# Designing a Minibinder for Ribosomal RNA-Processing Protein 40

Target, ribosomal RNA-processing protein 40: MTSNLSDLVLPGDIISDIKSIRGVTVIGPGLRQNEEKPNTLCVSQAGKLCFKEPNMYWIEGKRHRYIPKKGDLVVGVVVKKMGDTLKVDIGSAEYASLSMLAFEGATKKQKPDVQVGNVVYAKLLNAHREMEPELVCIDSYFKAGKLGILPNDGFLINISLNLVQRLLNINNPLLRTMGKKIPYEIVLGVNGKMWLNAKKPKDIISLIGCFEMAETQTDQAISDVCKQIK
Starting binder: GDDSEEEKKKKEKFDEFFADVEEKLKELPDNPSREYMFRLLQKVIEALVQFFERFAARHPKDAEYYDEKFEELLEEFWDRYRKRRRRDR

Modelled complex:
Amino acid sequence: MTSNLSDLVLPGDIISDIKSIRGVTVIGPGLRQNEEKPNTLCVSQAGKLCFKEPNMYWIEGKRHRYIPKKGDLVVGVVVKKMGDTLKVDIGSAEYASLSMLAFEGATKKQKPDVQVGNVVYAKLLNAHREMEPELVCIDSYFKAGKLGILPNDGFLINISLNLVQRLLNINNPLLRTMGKKIPYEIVLGVNGKMWLNAKKPKDIISLIGCFEMAETQTDQAISDVCKQIK
Amino acid sequence: GDDSEEEKKKKEKFDEFFADVEEKLKELPDNPSREYMFRLLQKVIEALVQFFERFAARHPKDAEYYDEKFEELLEEFWDRYRKRRRRDR
């Protein structure tokens, strides 16, 4: 499915032997067409060279790696199951661990049905720099609240940590304005991962578009655009 | 356990999602900035890839089908993006 070129590239690098479909190559951020050698791309940004079959290239820029902090509420994806311990990608340098016993009602005989690919909303229990971060999906009273496995029909996007802080501001009207036009659900992790869902897939795309626009524009400008969503 | 009826329903959901993504791409504004259009496409692609990878982890038989659908959507999106950019010059 996805072909991932793991090579790091620097500005000035030339990418050769690029793939195309009917002479078309899709070029994303960090790359530009080399006018002197038409089958090559010039790198203009440091980062990871990425490729999606059959013909799409881009540079995944600097990682805004999330630095785990105790007590943070994060969204993550289960990437590996090792006995009773799950490994969860929360966008940090290392996967976080999550015990299957750290869910409401879990016992050694009645464990939650958690699979690789599930999305979780969890709290950081431990976040030492030299140790694997540790997550839980229960509070000190063994209650989940809103923590736990999120429905599989939702979508994940990454947003900047700056946008996370703007969205967490109770006076920010963006989420409220969008909600007037589109019934939707979101779960926002302080790690910059957002789970979102809406009844219609096209509404999901509209929401993603609003968040992408919010990365670079004032909340008032975004609010005006969101009022035009049907 | 695995259930072929459940797998069919999930495949139908992916097909519906891809069709609605395609319809939504046709509704993009006539004059979006090149950078905004690419960043939107990138976020949509990332969302779809993550959705697909999570689904494939649970149901690997569907992966190849959605690869083909994803490629079709990308090609149509870029064709429309290039046409709009040329008109704006």

Every structure and every change in binding described here is a computer model's estimate; nothing has been measured at the bench.

## F to L at position 17, K to E at position 43

**Problem:** F17, on the binder's first helix, rests against the target's F155 and P201. K43, on the second helix, pairs its positive charge with the target's E212, bonds to the backbone of N158 and touches I208. What's the predicted outcome of both substitutions together?

**Solution:** A large reduction, so the parent stays. The model no longer settles on a clear bound arrangement, which leaves no new contacts to read. A likely reason is charge: E43 would face the target's E212, negative against negative.

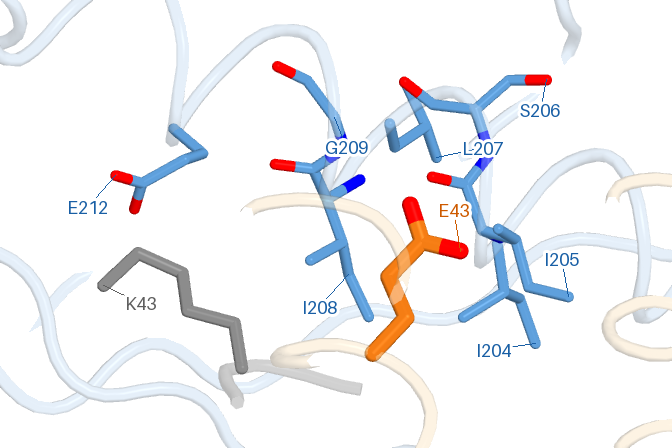
K to E at binder position 43, with the variant laid onto the earlier design's pose near target residues I208, G209 and E212; the old side chain is gray, the new one orange and the target blue. These views use one predicted model apiece and draw its polar contacts as dashes; the text goes by what most predictions agree on, which may be fewer bonds.

## F to I at position 17, R to T at position 54, E to N at position 71

**Problem:** F17 again starts against the target's F155 and P201. R54, on helix 2, lies along the target's V77, G117 and V119 and bonds to the backbone of G154. E71, on helix 3, has no steady contact. After these substitutions, does the binder hold the target more or less avidly?

**Solution:** Much less avidly, the model predicts, and the parent is kept. The bound arrangement is again uncertain. T54 is shorter and uncharged, so it probably can't replace R54's reach, though the three changes aren't separated.

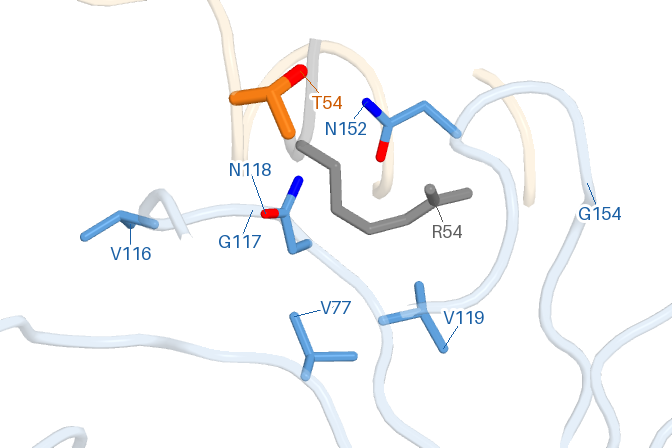
R to T at binder position 54, with the variant laid onto the earlier design's pose near target residues V77, G117, V119 and G154.

## V to M at position 49, R to Y at position 58

**Problem:** Both positions are on helix 2. V49 has no steady contact with the target, while R58 lies against the target's N152. Could this pair of substitutions weaken the interaction?

**Solution:** Yes, a large weakening is predicted, and the parent remains. No dependable arrangement emerges for M49 or Y58. The old contacts are too modest to explain so big a drop.

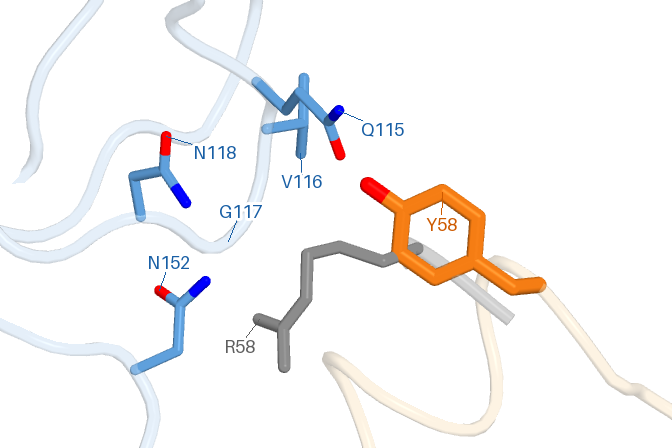
R to Y at binder position 58, with the variant laid onto the earlier design's pose near target residues Q115, V116, G117 and N152.

## K to M at position 10, R to D at position 89

**Problem:** K10, on helix 1, and R89, in the loop at the binder's tail, both lack steady contacts with the target. What's the predicted outcome of changing them together?

**Solution:** A large improvement, and this design becomes the parent. The binder shifts on the target. M10 now rests against the target's N152, K9 pairs with D153, and K13 bonds to the backbone of D153 and touches F155. In exchange, V21 and K24 lose some contacts. D89 still touches nothing steadily. The new contacts along helix 1 may account for the gain, but neither substitution is tested alone.

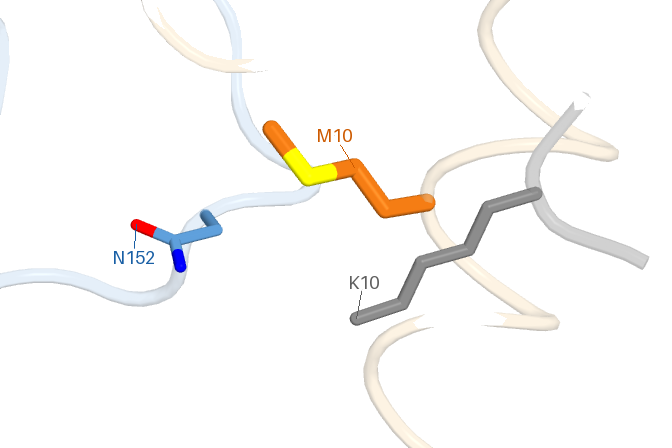
K to M at binder position 10, with the old binder laid onto the new pose near target residue N152.

## E to P at position 6, A to G at position 47

**Problem:** E6, on helix 1, only grazes the target's N152. A47, on helix 2, lightly meets F155, L156, I157 and I208 of the target. After these substitutions, is binding more or less avid?

**Solution:** Far less avid, by the model's estimate, so the parent stands. The bound arrangement becomes unreliable. Both P and G tend to disrupt helices, and both positions are helical, which may matter more than the light contacts lost.

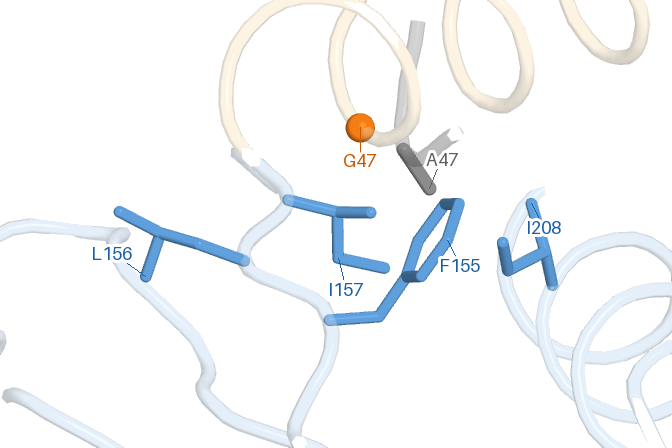
A to G at binder position 47, near target residues F155, L156, I157 and I208.

## K to R at position 43, Y to R at position 81

**Problem:** K43 pairs with the target's E212, bonds to the backbone of N158 and touches I208, but also sits near the like-charged R63 of the target. Y81, on helix 3, has no steady contact. Could these substitutions weaken the interaction?

**Solution:** Unlikely; the model expects stronger binding, and this design becomes the parent. R43 keeps the E212 pairing and the N158 bond while giving up I208. R81 makes no steady contact yet. With a small shift, E6 bonds to the backbone of the target's N152 and K13 reaches P201, while K9 loses its pairing with D153 and Q50 its contact with L156. Keeping a positive charge opposite E212 fits the result, though it doesn't explain the gain.

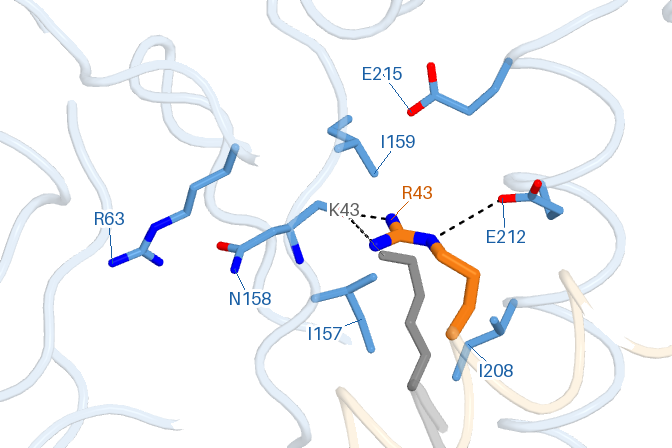
K to R at binder position 43, near target residues R63, N158, I208 and E212.

## A to L at position 57, L to K at position 74

**Problem:** A57, on helix 2, just reaches the target's V116. L74, on helix 3, rests against the target's L10. What's the predicted outcome of this round?

**Solution:** A large reduction; the parent is unchanged. L57 does settle against V116, and K74 keeps L10 while bonding to the backbone of P11. Elsewhere, E6 loses its bond to N152, K13 loses P201 and R58 loses Q115. A charged K beside greasy L10 is a plausible weak point, but the pairing hides which substitution is to blame.

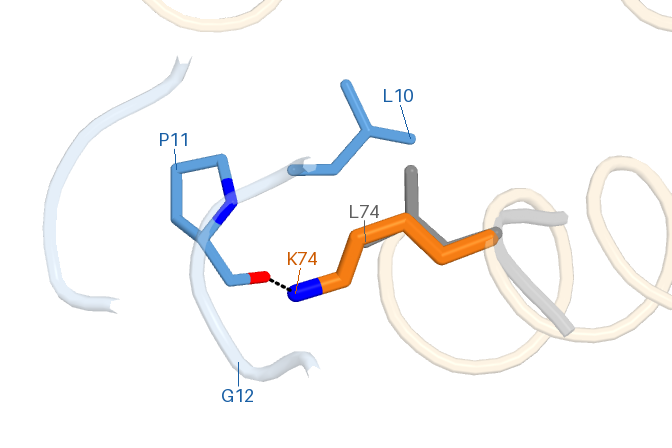
L to K at binder position 74, with the old binder laid onto the new pose near target residues L10, P11 and G12.

## K to R at position 13, L to K at position 74

**Problem:** K13, on helix 1, is richly engaged: it pairs with the target's D153, bonds to N197 and to the backbones of D153 and A198, and touches F155 and P201. L74 rests against the target's L10. After both substitutions, does the binder hold on more or less avidly?

**Solution:** Much less avidly, it is predicted, and the parent is retained. R13 keeps most of the bonds and adds one to the backbone of K199, but loses P201 and the charge pairing with D153. K74 gains a pairing with the target's D13. The bulkier R may fit this crowded spot less well, though K74 is an equal suspect.

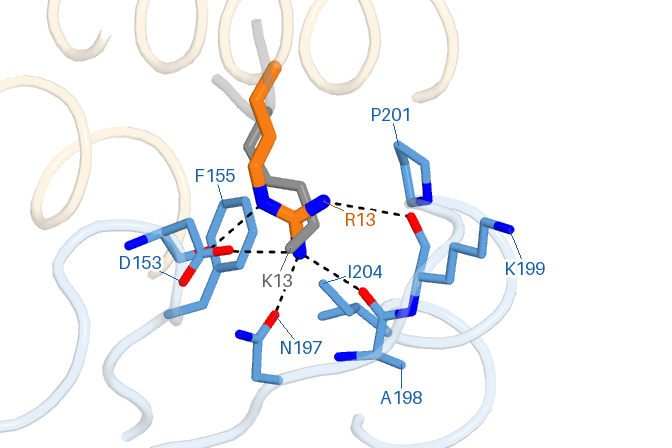
K to R at binder position 13, near target residues D153, F155, N197, A198 and P201.

## E to D at position 6, K to R at position 13, R to M at position 43

**Problem:** E6 touches the target's N152 and bonds to its backbone. K13 has the same rich set of partners around D153. R43 pairs with E212 and bonds to the backbone of N158. Could these three substitutions weaken the interaction?

**Solution:** Yes, the model expects weaker binding, though not drastically so, and the parent stays. D6 keeps a bond to N152, R13 again loses P201 and the D153 pairing, and M43 touches I208 and E212 without bonding to N158. The uncharged M cannot pair with E212, a likely part of the cost.

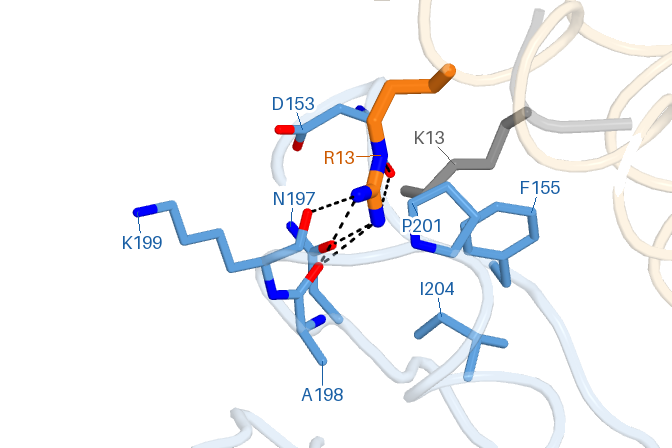
K to R at binder position 13, in the variant that also changes positions 6 and 43, near target residues D153, F155, N197, A198 and P201.

## K to S at position 9, Y to H at position 36, L to K at position 74

**Problem:** K9, on helix 1, lies against the target's D153. Y36, on helix 2, touches M213 and bonds to the backbone of G209. L74 meets the target's L10. What's the predicted outcome of changing all three?

**Solution:** A large reduction, leaving the parent in place. S9 only brushes D153, H36 keeps M213 but loses the G209 bond, and K74 pairs with the target's D13 while still touching L10. The short, uncharged S probably suits acidic D153 less well than K, but the losses can't be divided among the three.

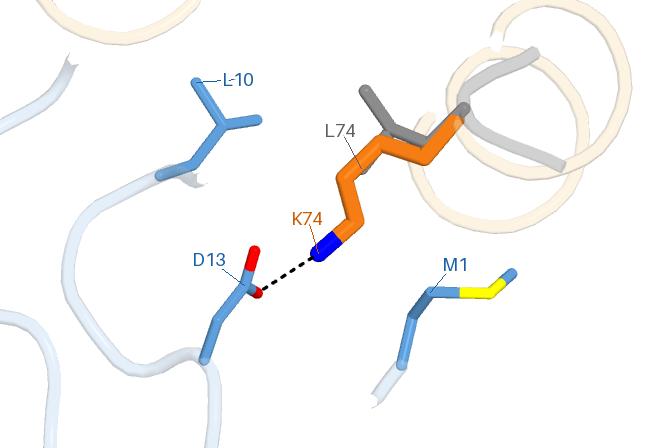
L to K at binder position 74, with the old binder laid onto the new pose near target residues M1, L10 and D13.

## Q to M at position 50, E to L at position 53

**Problem:** Both residues are on helix 2 and make only light contact: Q50 with the target's L156 and N158, E53 with the target's P11. After these substitutions, is the target bound more or less avidly?

**Solution:** Far less avidly, according to the model, so the parent continues. No trustworthy arrangement appears. Two polar side chains have become greasy, yet the faint contacts they made don't explain the size of the loss.

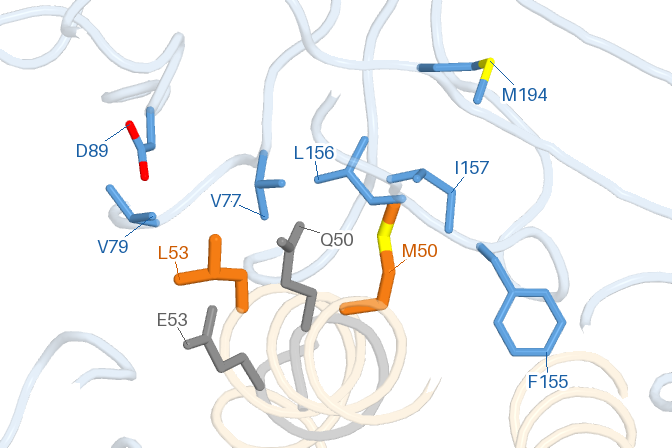
Q to M at position 50 and E to L at position 53 of the binder, with the variant laid onto the earlier design's pose near target residues V77, V79, F155 and L156.

## A to L at position 47, A to Q at position 57, R to L at position 58

**Problem:** A47 lightly meets the target's F155, L156, I157 and I208. A57 skims V116, and R58 rests against Q115. Could this trio weaken the interaction?

**Solution:** Yes, and by a large margin, the model predicts; the parent holds. L47 gains firm contact with the target's F155, I204 and I208, and Q57 bonds to the backbone of V116, but L58 touches nothing steadily. The binder shifts, and E6 and M10 both lose the target's N152. Bulkier L47 may help force that shift.

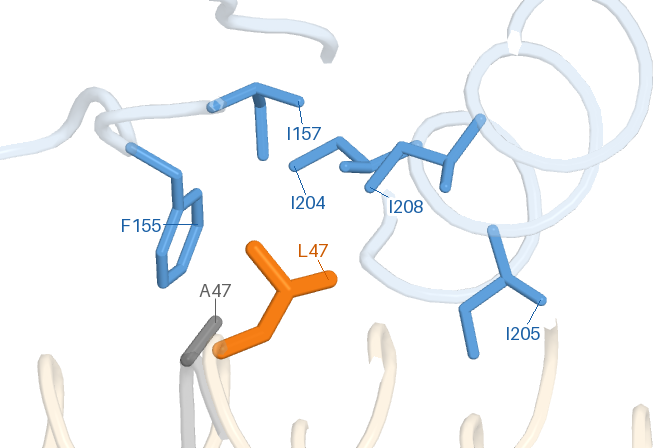
A to L at binder position 47, with the old binder laid onto the new pose near target residues F155, I204, I205 and I208.

## E to G at position 6, L to A at position 40, R to E at position 58

**Problem:** E6 touches and bonds to the target's N152. L40, on helix 2, lies against I208, and R58 against Q115. What's the predicted outcome here?

**Solution:** A large reduction, and the parent is untouched. The model finds no arrangement it trusts. Trimming L40 to A probably leaves I208 with less greasy cover, but any of the three could contribute.

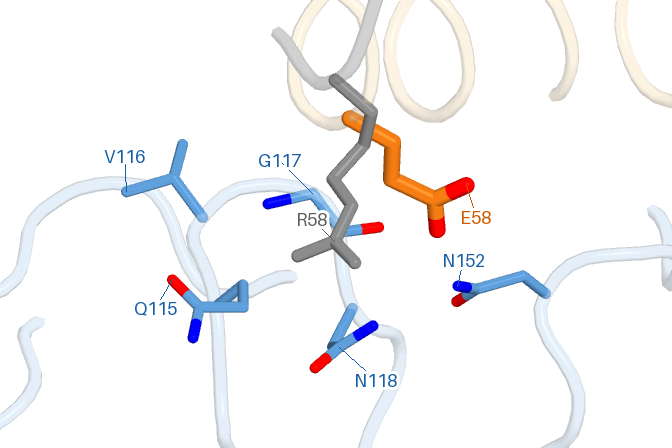
R to E at binder position 58, with the variant laid onto the earlier design's pose near target residues Q115, V116, G117 and N152.

## E to L at position 53, A to L at position 57

**Problem:** E53 and A57 sit one helical turn apart on helix 2, faintly touching the target's P11 and V116 respectively. After both become L, is binding more or less avid?

**Solution:** Much less avid, in the model's view, so the parent remains. Both new side chains make firmer contact, L53 with P11 and L57 with V116, while D20 loses the target's K202. The local gains don't explain the drop.

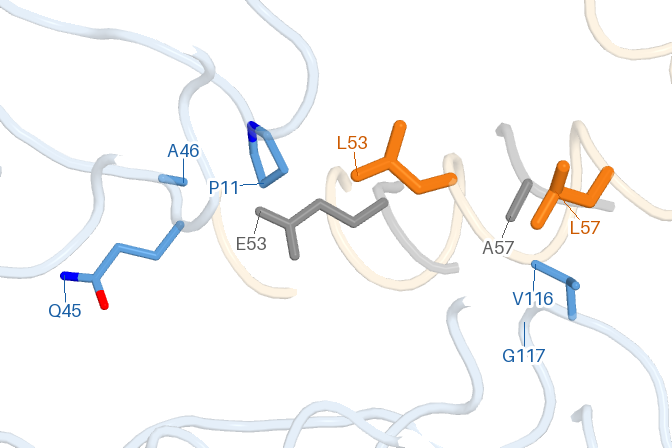
E to L at position 53 and A to L at position 57 of the binder, near target residues P11, V116 and G117.

## F to L at position 17, D to E at position 20, A to L at position 57

**Problem:** F17 now nestles among the target's F155, P201, I204 and I205. D20, also on helix 1, meets K202, and A57 grazes V116. Could these substitutions weaken the interaction?

**Solution:** Unlikely; stronger binding is predicted, and this design becomes the parent. L17 keeps all of F17's partners. E20 keeps K202 and adds P201 and I205, while L57 reaches both V79 and V116. K9 regains its pairing with D153, though K13 and E16 lose P201. E20's extra length, with its charge unchanged, may explain its wider contact; no single substitution can claim the gain.

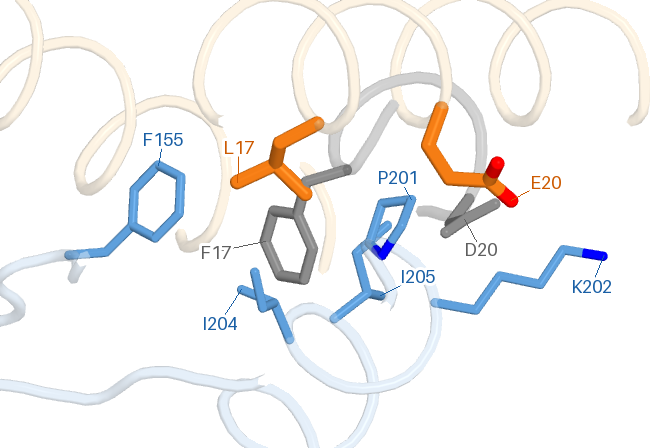
F to L at position 17 and D to E at position 20 of the binder, near target residues F155, P201, K202, I204 and I205.

## R to Q at position 43, R to N at position 82

**Problem:** R43 lies against the target's E212 and bonds to the backbone of N158. R82, on helix 3, has no steady contact. What's the predicted outcome of this pair?

**Solution:** A reduction, plain but not drastic, so the parent stays. Q43 turns to the target's I208 and loses both E212 and the N158 bond; K9 and Q50 also lose contacts. N82 still touches nothing. Losing the positive charge beside E212 is the likeliest cause.

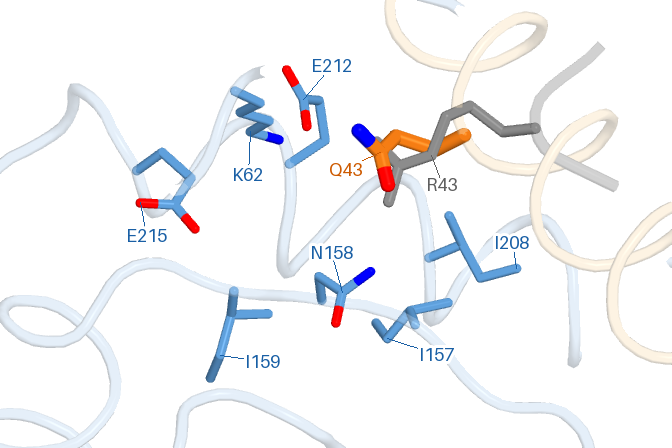
R to Q at binder position 43, near target residues N158, I208 and E212.

## The best design

The best design is the one that brings in L17, E20 and L57. It also carries M10, R43, R81 and D89 from earlier rounds, and its predicted binding is far stronger than the starting binder's.

Final binder: GDDSEEEKKMKEKFDELFAEVEEKLKELPDNPSREYMFRLLQRVIEALVQFFERFALRHPKDAEYYDEKFEELLEEFWDRRRKRRRRDD

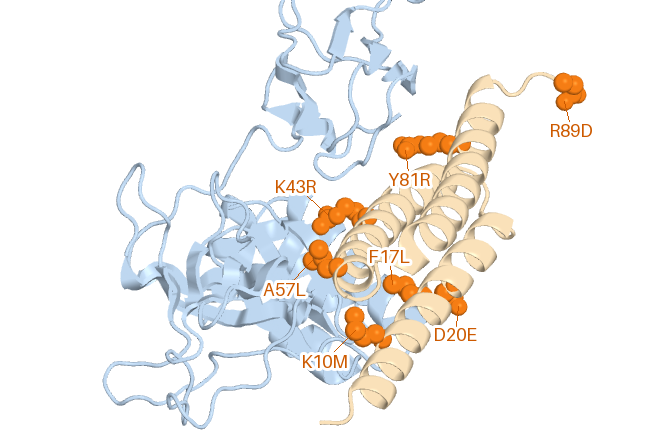
The whole final complex, with the target in pale blue, the binder in pale orange and the side chains that differ from the start as orange spheres.

## What this target wants from a binder

The predictions favor a positive charge at position 43, beside the target's E212. K and R appear in the stronger designs, while E, M and Q all appear in weaker ones, always with company. On helix 1, K9 and K13 suit acidic D153, and R at 13 does poorly in both its rounds, though never alone. E6 and M10 cover N152; P, D and G at position 6 all belong to losing combinations.

Greasy side chains belong at 17, 40 and 44, against the target's I205 and I208 and their neighbors. L works at 17 in the best design, so its earlier failure beside E43 needn't be its own fault. Likewise, L57 fails beside K74 or L53 but succeeds with L17 and E20, which casts suspicion on those companions without proving it.

R54 and R58 lie along the strand around G117, and every replacement tried there comes in a weaker design. Small A47 also looks best left alone, since both G and L accompany large losses. The predictions advise against reversing charge near E212, putting K at 74, or judging a substitution by its new contacts alone: several losing designs gain some.